A phenylalanine sits on the edge strand of this target, a thioesterase domain-containing protein from Micrococcales, offering a binder both a backbone to pair with and a ring to lean against. The binder here was a 77-residue miniprotein. All structures and binding changes below were computed from modelled interfaces, and none was measured.

Target: MLETRNPEITRDETWLATIMAETDRAKEAFGIEIAELERGRAVLTMEITEAMVNGFGITHGGLVFTLADTAFAYACNEDATVTVASGADITFAKATHAGQTLTATAERRWRSGRNGLYDVSIVDETGETVAEFRGRSFGTSRPAPSTPAGAGGPA

Starting binder: SLGITEENYGYRLRVDFIPAEEAEGTEFEVPIAGTPIVMRVRPADEDSGPTPENLRAFAADFRQVMDVIYERYLRRN

The two are predicted to dock like this:
């Protein structure tokens, strides 16, 4: 079984997030690591490097969004139904800088039929809120093109 | 303004993933490579803080992120 501490994530065809974790190459591009993975919940970390900040030394908002969206994708693909985002709201609460490590915790709030609502909270190493994200998910009847091709595999 | 700073931090955005045929082609819309989907970015409400320049910077940031993912991992396995 998966352990949340330094996990070996075992593939599970009825739980697409575990298949996504096996094949997700985007984690390598940005140093995103899975710390915890449960149905309806995911905890990811990302270290901010000098390449990730703008000319003012502030982490690019697009990367903070990407961390949240990635955590959301793992949390909402909690069964065999390919589940995608229809949209999200994000609040950028605190600027971050190279050398910090961000932790994103995605959790299901509500799910009914094809629709779901998942919150992602991103904190820095002091536990202060960096961003709050609310994703709106939609369960598809077949692979959808709203994510990179790897996420659109058989479901 | 030169993008996102300490001074203009603390704002809210709304993102919608829309079919490409519904996109208007503005600088606030980012195509998702390899799909017929476009991400549209806007202030979450009138008082959510970002200037048009800040919003433009976010969209450009996300475009760059998608390019990195596409070039490194999706174009060839």
């Amino acid at each position: 079984m998966l352990e949340t501490r330094n996990p070996e994530i075992t593939r599970d065809e009825t739980w697409l997030a575990t298949i996504m974790a096996e094949t997700d190459r985007a984690k390598e591009a940005f140093g995103i690591e899975i710390a915890e993975l449960e149905r309806g919940r995911a905890v990811l970390t990302m270290e901010i490097t000098e390449a990730m900040v703008n000319g003012f030394g502030i982490t690019h908002g697009g990367l903070v969004f990407t961390l949240a969206d990635t955590a959301f994708a793992y949390a909402c693909n909690e069964d065999a139904t390919v589940t995608v985002a229809s949209g999200a709201d994000i609040t950028f609460a605190k600027a971050t800088h190279a050398g910090q490590t961000l932790t994103a915790t995605a959790e299901r709030r509500w799910r009914s039929g094809r629709n779901g609502l998942y919150d992602v909270s991103i904190v820095d190493e002091t536990g202060e809120t960096v961003a709050e994200f609310r994703g709106r998910s939609f369960g598809t009847s077949r692979p959808a093109p709203s994510t990179p091709a790897g996420a659109g595999g058989p479901a | 303004s030169l993008g996102i700073t300490e001074e203009n931090y603390g704002y809210r955005l709304r993102v919608d993933f829309i079919p490409a045929e519904e996109a208007e082609g503005t600088e606030f819309e980012v195509p998702i490579a390899g799909t017929p989907i476009v991400m549209r970015v806007r202030p979450a409400d009138e008082d959510s803080g970002p200037t048009p320049e800040n919003l433009r910077a976010f969209a450009a940031d996300f475009r760059q992120v998608m390019d990195v993912i596409y070039e490194r991992y999706l174009r060839r396995n």

That phenylalanine is F92. The binder's first strand paired with the target from S86 to F92, its helix lay across target H60, F65 and F30, and its N-terminal loop reached target F56 and I58. Each mutant was compared with the parent sequence, meaning the best design at that point.

The first mutant was G10->L + I37->Y. Binder G10 made a backbone hydrogen bond with target F92, while I37, in the third strand, had no lasting target contact. Predicted engagement of the target persisted essentially unchanged, and the parent sequence stayed. L10 lost the hydrogen bond and Y37 reached target G152, G153 and P154, so a loss and a gain may have cancelled.

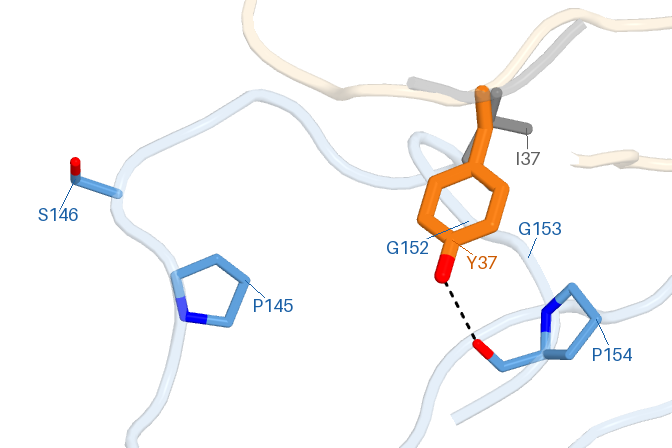
I37->Y near target G152, G153 and P154, with the old side chain gray, the new one orange and target residues blue. Only one of the repeated predictions is pictured each time, with dashes for its possible hydrogen bonds; some don't hold up in repeat predictions, and the text doesn't count them.

E6->D + Y9->H altered the binder's N-terminal loop, where E6 hydrogen-bonded to target H97 and Y9 lay against target I58 and F92 through A95. With both engineered in, the target was expected to find much the same partner, and neither was kept. The shorter D6 lost the hydrogen bond and H9 covered only target F92 through K94, suggesting that the outer contacts were dispensable.

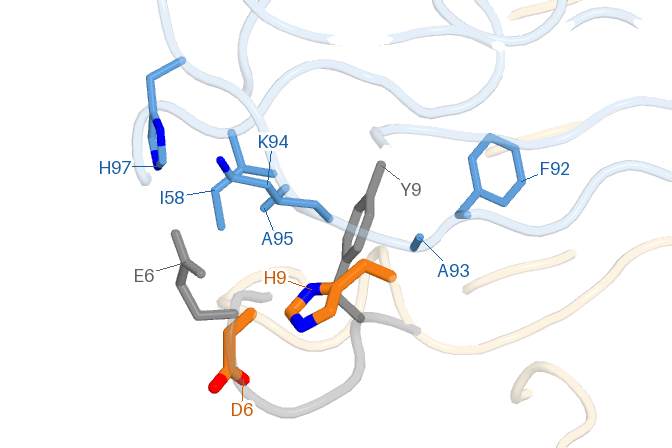
E6->D + Y9->H with target I58, F92 through A95, and H97.

F62->Y added a hydroxyl to a binder helix residue that rested on target F65. The predicted verdict was improved binding, and this became the parent sequence. Y62 still rested on F65 and found no new partner, so the contacts leave the gain unexplained. Tyrosine may suit a partly exposed spot by keeping the aromatic ring while adding a polar tip.

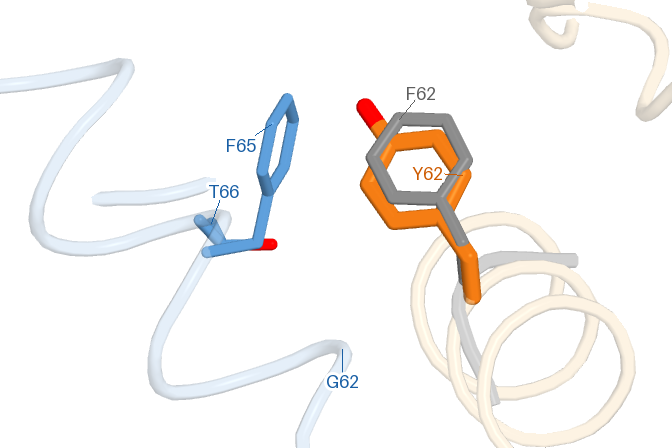
F62->Y beside target G62, F65 and T66.

R12->T changed a residue of the binder's first strand that leaned on target T91. Under this substitution, modelled binding was about the same, so arginine stayed. T12 kept the contact and added a hydrogen bond to T91. Threonine generally suits strands, and the long, charged side chain was apparently unnecessary here.

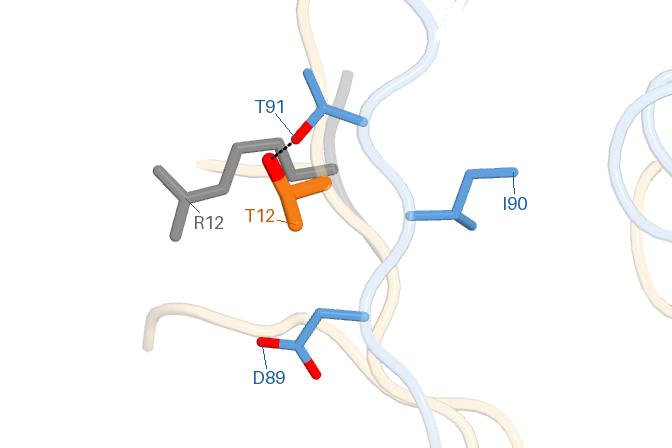
R12->T across from target D89, I90 and T91.

In M39->W + Y73->R, the third-strand methionine had touched target F65 and the helix tyrosine target R25. Predicted engagement waned sharply, and the pair was dropped. W39 reached target F65, D69 and P154, R73 only grazed R25, and binder V15 lost its hydrogen bond to target R136. The bulky tryptophan may have disturbed the paired strand, or the two arginines may have repelled each other.

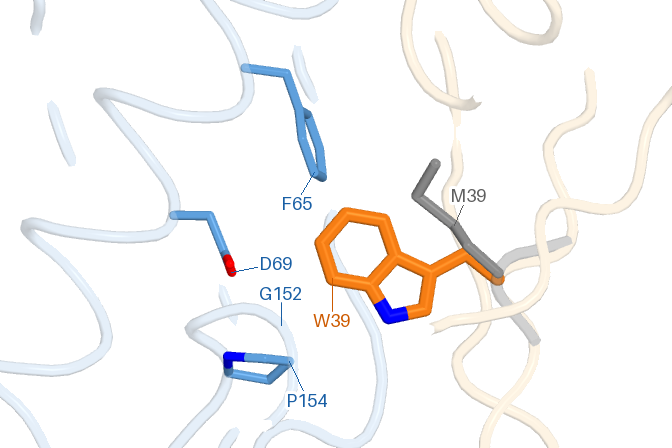
M39->W among target F65, D69, G152 and P154.

A33->P + P50->A changed two binder loop residues, neither in steady contact with the target. The target was predicted to find this mutant a tighter partner, and both substitutions entered the parent sequence. The new residues also stayed off the interface, so direct contacts offer no explanation. Proline restricts the backbone, and adding or removing one may have changed how the binder held its shape.

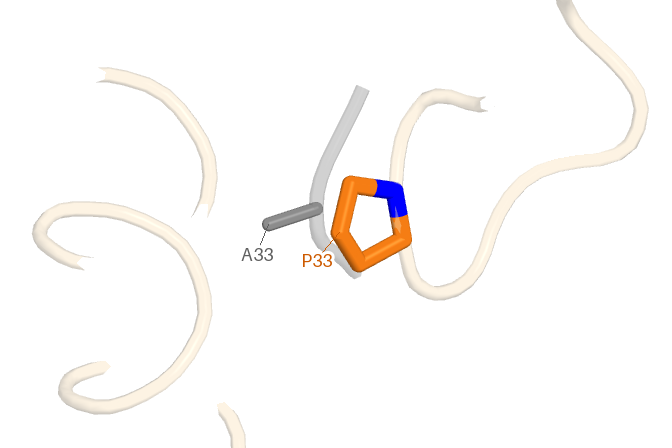
A33->P, with no target residue near enough to draw.

F17->Y came at the end of the binder's first strand, where F17 covered target A85, S86 and G87 and paired with the S86 backbone. The computed verdict was unchanged binding, and phenylalanine remained. Y17 preserved all of these contacts, so the shared ring and backbone probably did the work.

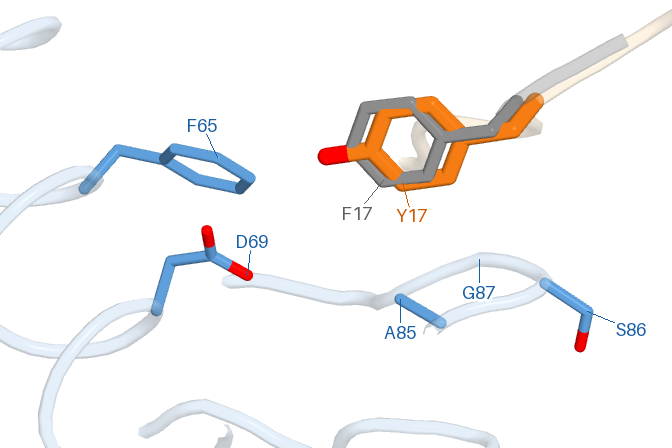
F17->Y over target A85, S86 and G87, near F65 and D69.

F58->L trimmed a binder helix residue nestled against target G61, G62, F65 and F92. Under F58->L, predicted binding was largely unaffected, and the parent sequence stood. Leucine gave up the glycines but still bridged the target phenylalanines, which may be the more important job at this position.

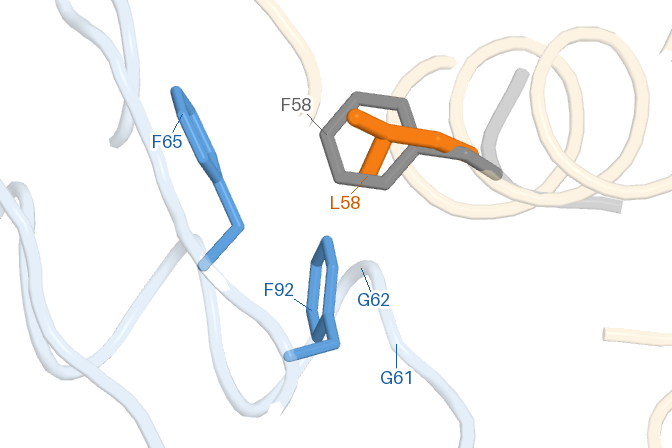
F58->L with target G61, G62, F65 and F92.

E6->K reversed the charge of the binder loop residue that touched target I58 and hydrogen-bonded to target H97. Modelled engagement persisted at about the same level, and lysine was not adopted. K6 merely brushed I58, and binder I4, T5 and Y9 also shed contacts. This loop seemed able to loosen at little cost.

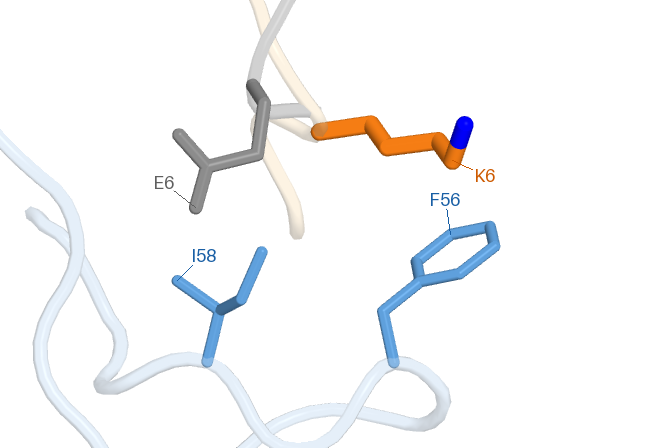
E6->K near target F56 and I58, with the old binder laid onto the new pose.

R12->H + D61->H involved both strand and helix. Binder R12 lay on target T91, while D61 hydrogen-bonded to target H60 and the backbone of G61 and G62. With both histidines engineered in, the target was expected to find a looser partner, and the pair was discarded. H12 hydrogen-bonded to T91, as the tolerated threonine had, while H61 stayed in contact but made no hydrogen bonds. A poorly fitting ring at position 61 is a plausible cause, though neither histidine was tried alone.

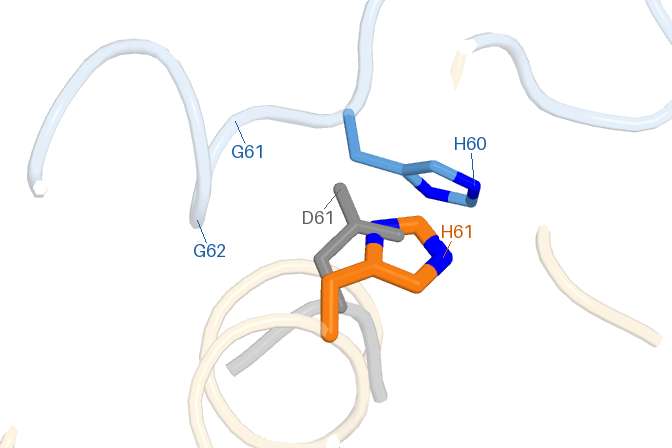
D61->H beside target H60, G61 and G62.

F58->I + I69->T changed the binder helix where F58 met target G61, G62, F65 and F92, and I69 met target A26 and F30. The predicted verdict was reduced binding, so the parent sequence held. Unlike leucine, I58 failed to reach F65, while T69 lost both A26 and F30. Thinner packing at either site could be responsible, as could the modest helix preference of these beta-branched residues.

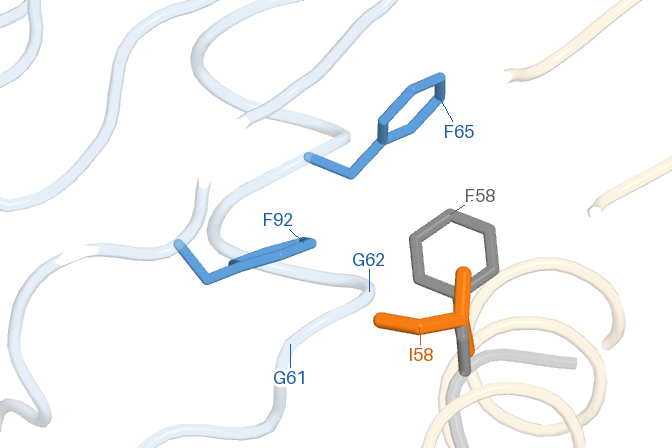
F58->I with target G61, G62, F65 and F92.

P36->L + N54->I replaced a binder loop proline and a binder helix asparagine, both without lasting target contacts. Under this pair, computed binding was better, and it became the parent sequence. Neither new side chain settled on the target, although binder L2 gained contact with target F56, and binder E6 with target A95. The hydrophobic replacements may have firmed up the binder's own fold, but the contacts cannot show this or divide the credit.

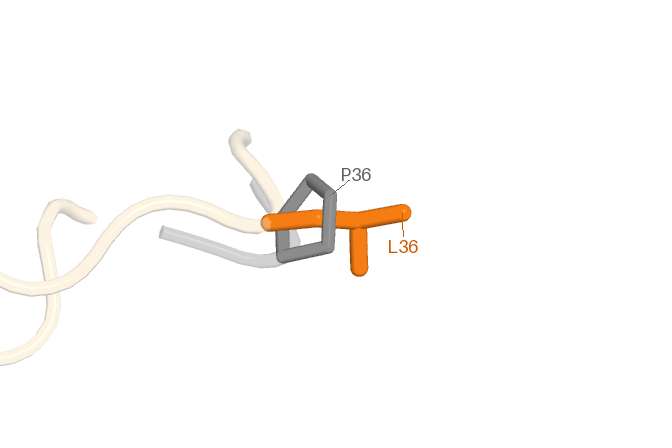
P36->L, with no target residue close enough to appear.

In L2->P + V68->I, binder L2 had lain against target G55 and F56, with a backbone hydrogen bond to G55, and V68 in the helix had touched target F30. Predicted engagement persisted much as before, and neither was retained. P2, lacking a backbone NH, came away from the target, while I68 still met F30. The tip of the loop apparently contributed little.

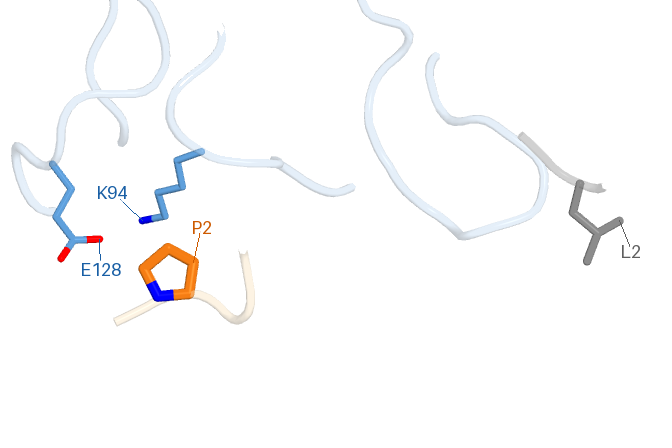
L2->P with target K94 and E128, the old binder laid onto the new pose.

R14->N + R76->F removed two binder arginines. R14, in the first strand, formed a salt bridge with target D89 while sitting near target R136, and R76, at the helix end, lay against target R25. The target was predicted to find this mutant a looser partner, and it was set aside. The pose shifted, leaving N14 scarcely touching target A88 and D89, and F76 skimming target V84. Losing the salt bridge may have outweighed any relief from neighboring positive charges, though F76 could share the blame.

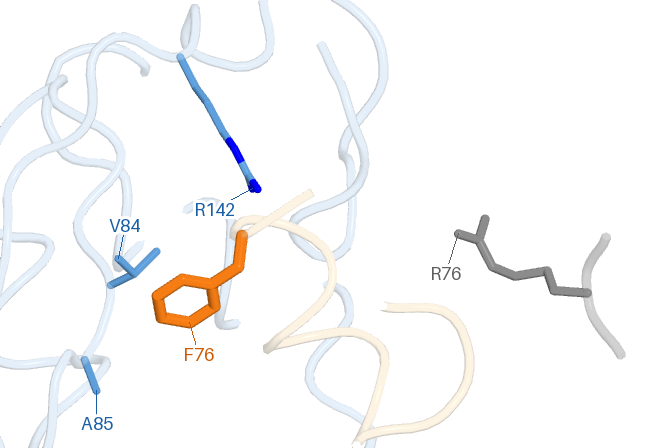
R76->F near target V84, A85 and R142, with the old binder laid onto the new pose.

L2->Y put an aromatic ring where the binder's loop leucine met target G55 and F56. The modelled verdict was unchanged binding, and leucine stayed. Y2 kept contact with F56 but lost the backbone bond to G55, so pairing rings here seemed to offer no net advantage.

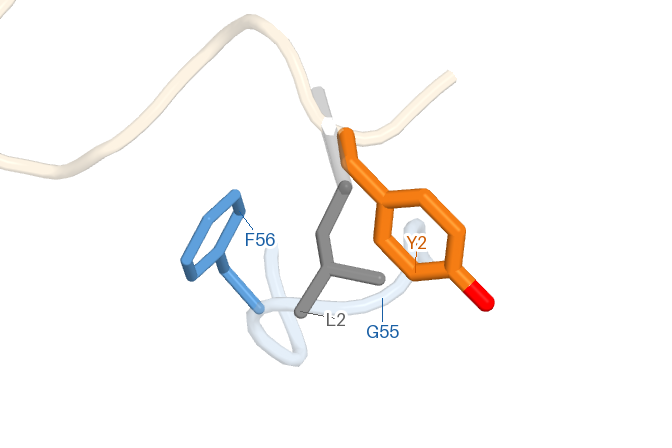
L2->Y beside target G55 and F56.

L2->G stripped the side chain from that same contact with target G55 and F56. Under L2->G, predicted binding was essentially unaffected, and the parent sequence carried on. Glycine made no steady contact at all, a cleaner sign that the interface did not depend on this position.

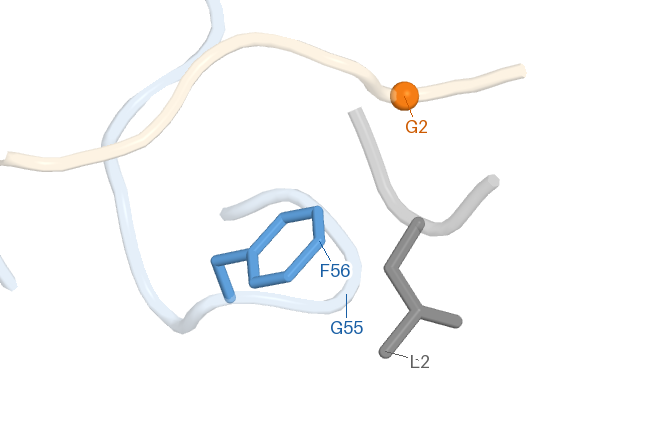
L2->G with target G55 and F56.

L2->H + D61->I changed the binder leucine on target G55 and F56 together with the helix aspartate bonded to target H60, G61 and G62. Computed engagement persisted about unchanged, and the pair was not carried forward. H2 left the target, while I61 lay against H60 and G62 without hydrogen bonds. Those bonds therefore looked replaceable, perhaps by nonpolar packing, and their loss alone probably did not explain the double histidine result.

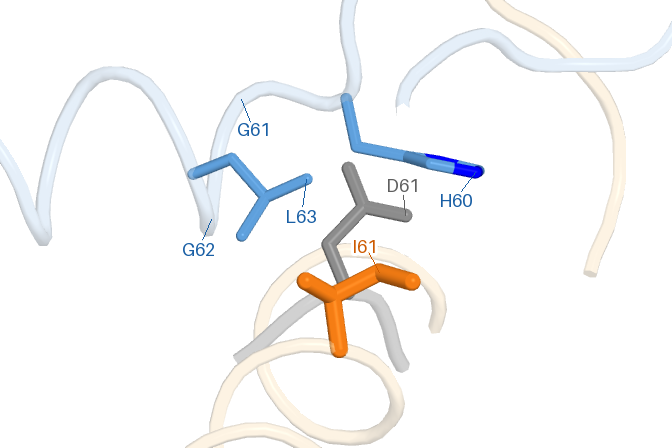
D61->I against target H60, G61, G62 and L63.

E6->Q + I69->Q replaced the binder's loop contact with target I58, A95 and H97 and its helix contact with target A26 and F30. With both glutamines engineered in, the target was expected to find an equivalent partner, so the parent sequence remained. Q6 only grazed I58, but Q69 kept both A26 and F30. Its longer side chain may supply packing that threonine could not.

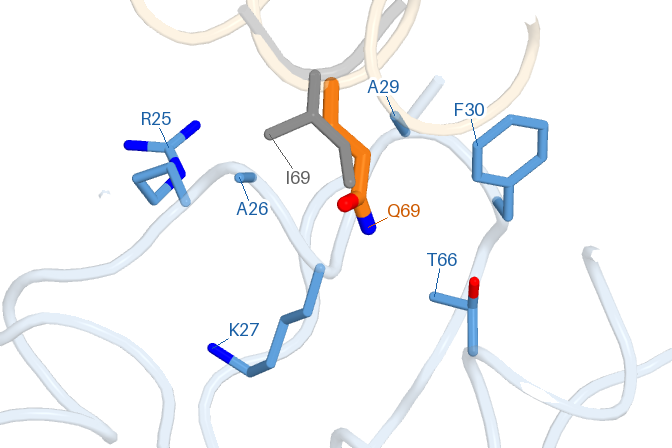
I69->Q among target R25, A26, A29, F30 and T66.

V68->E introduced a charge where the binder helix touched target F30. The predicted verdict was unchanged binding, and valine was kept. E68 still touched F30, and binder R76 gained a salt bridge with target E28. The position is probably exposed enough for glutamate to lend its carbon chain while leaving its charge in water.

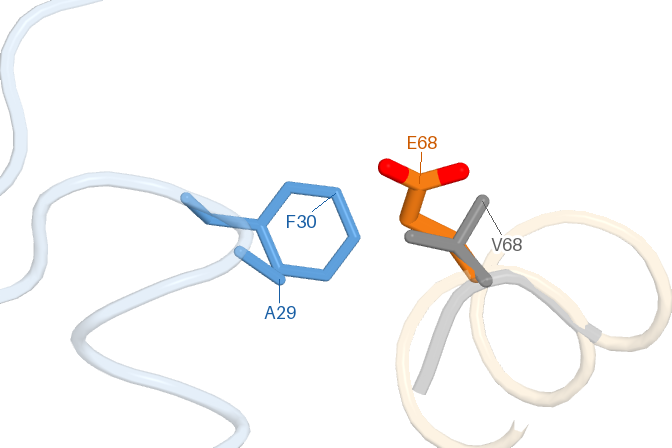
V68->E next to target A29 and F30.

The best design overall was F62->Y + A33->P + P50->A + P36->L + N54->I. It was predicted to bind far better than the start, with a confidently modelled interface.

Final binder: SLGITEENYGYRLRVDFIPAEEAEGTEFEVPIPGTLIVMRVRPADEDSGATPEILRAFAADYRQVMDVIYERYLRRN

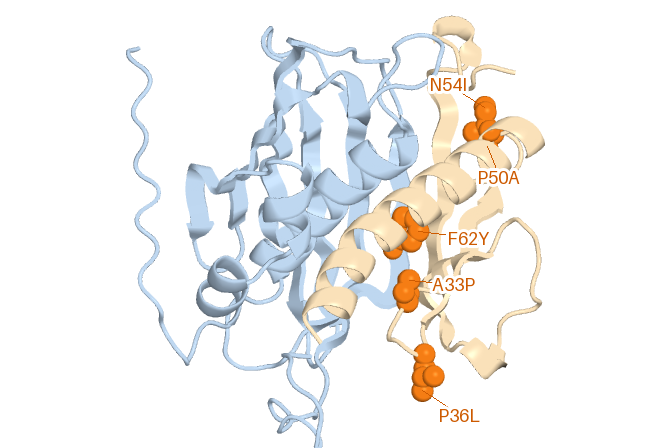
The final complex, with the target pale blue, the binder pale orange and side chains that differ from the start as orange spheres.

For this target, the predictions favor a strand that pairs with the backbone from S86 to F92, backed by a helix covering target F65, F92 and F30. On the binder strand, they support keeping R14 opposite target D89, and accept phenylalanine or tyrosine at 17 and arginine or threonine at 12. Binder Y11, L13 and V15 supplied pairing and packing, and D16 a salt bridge to target R136, though none was varied.

On the binder helix, the predictions favor tyrosine over phenylalanine at 62, a hydrophobic residue at 58 that reaches both target F65 and F92, and enough length at 69 to meet target A26 and F30. Binder positions 2, 6 and 68 were permissive, and 61 accepted isoleucine in one pairing. Away from the interface, P33 with A50 and L36 with I54 were both favored.

The combinations to avoid, each judged only as a pair, are tryptophan at binder position 39 with arginine at 73, which cost the most predicted binding, histidines at 12 and 61, smaller beta-branched residues at 58 and 69, and asparagine at 14 with phenylalanine at 76.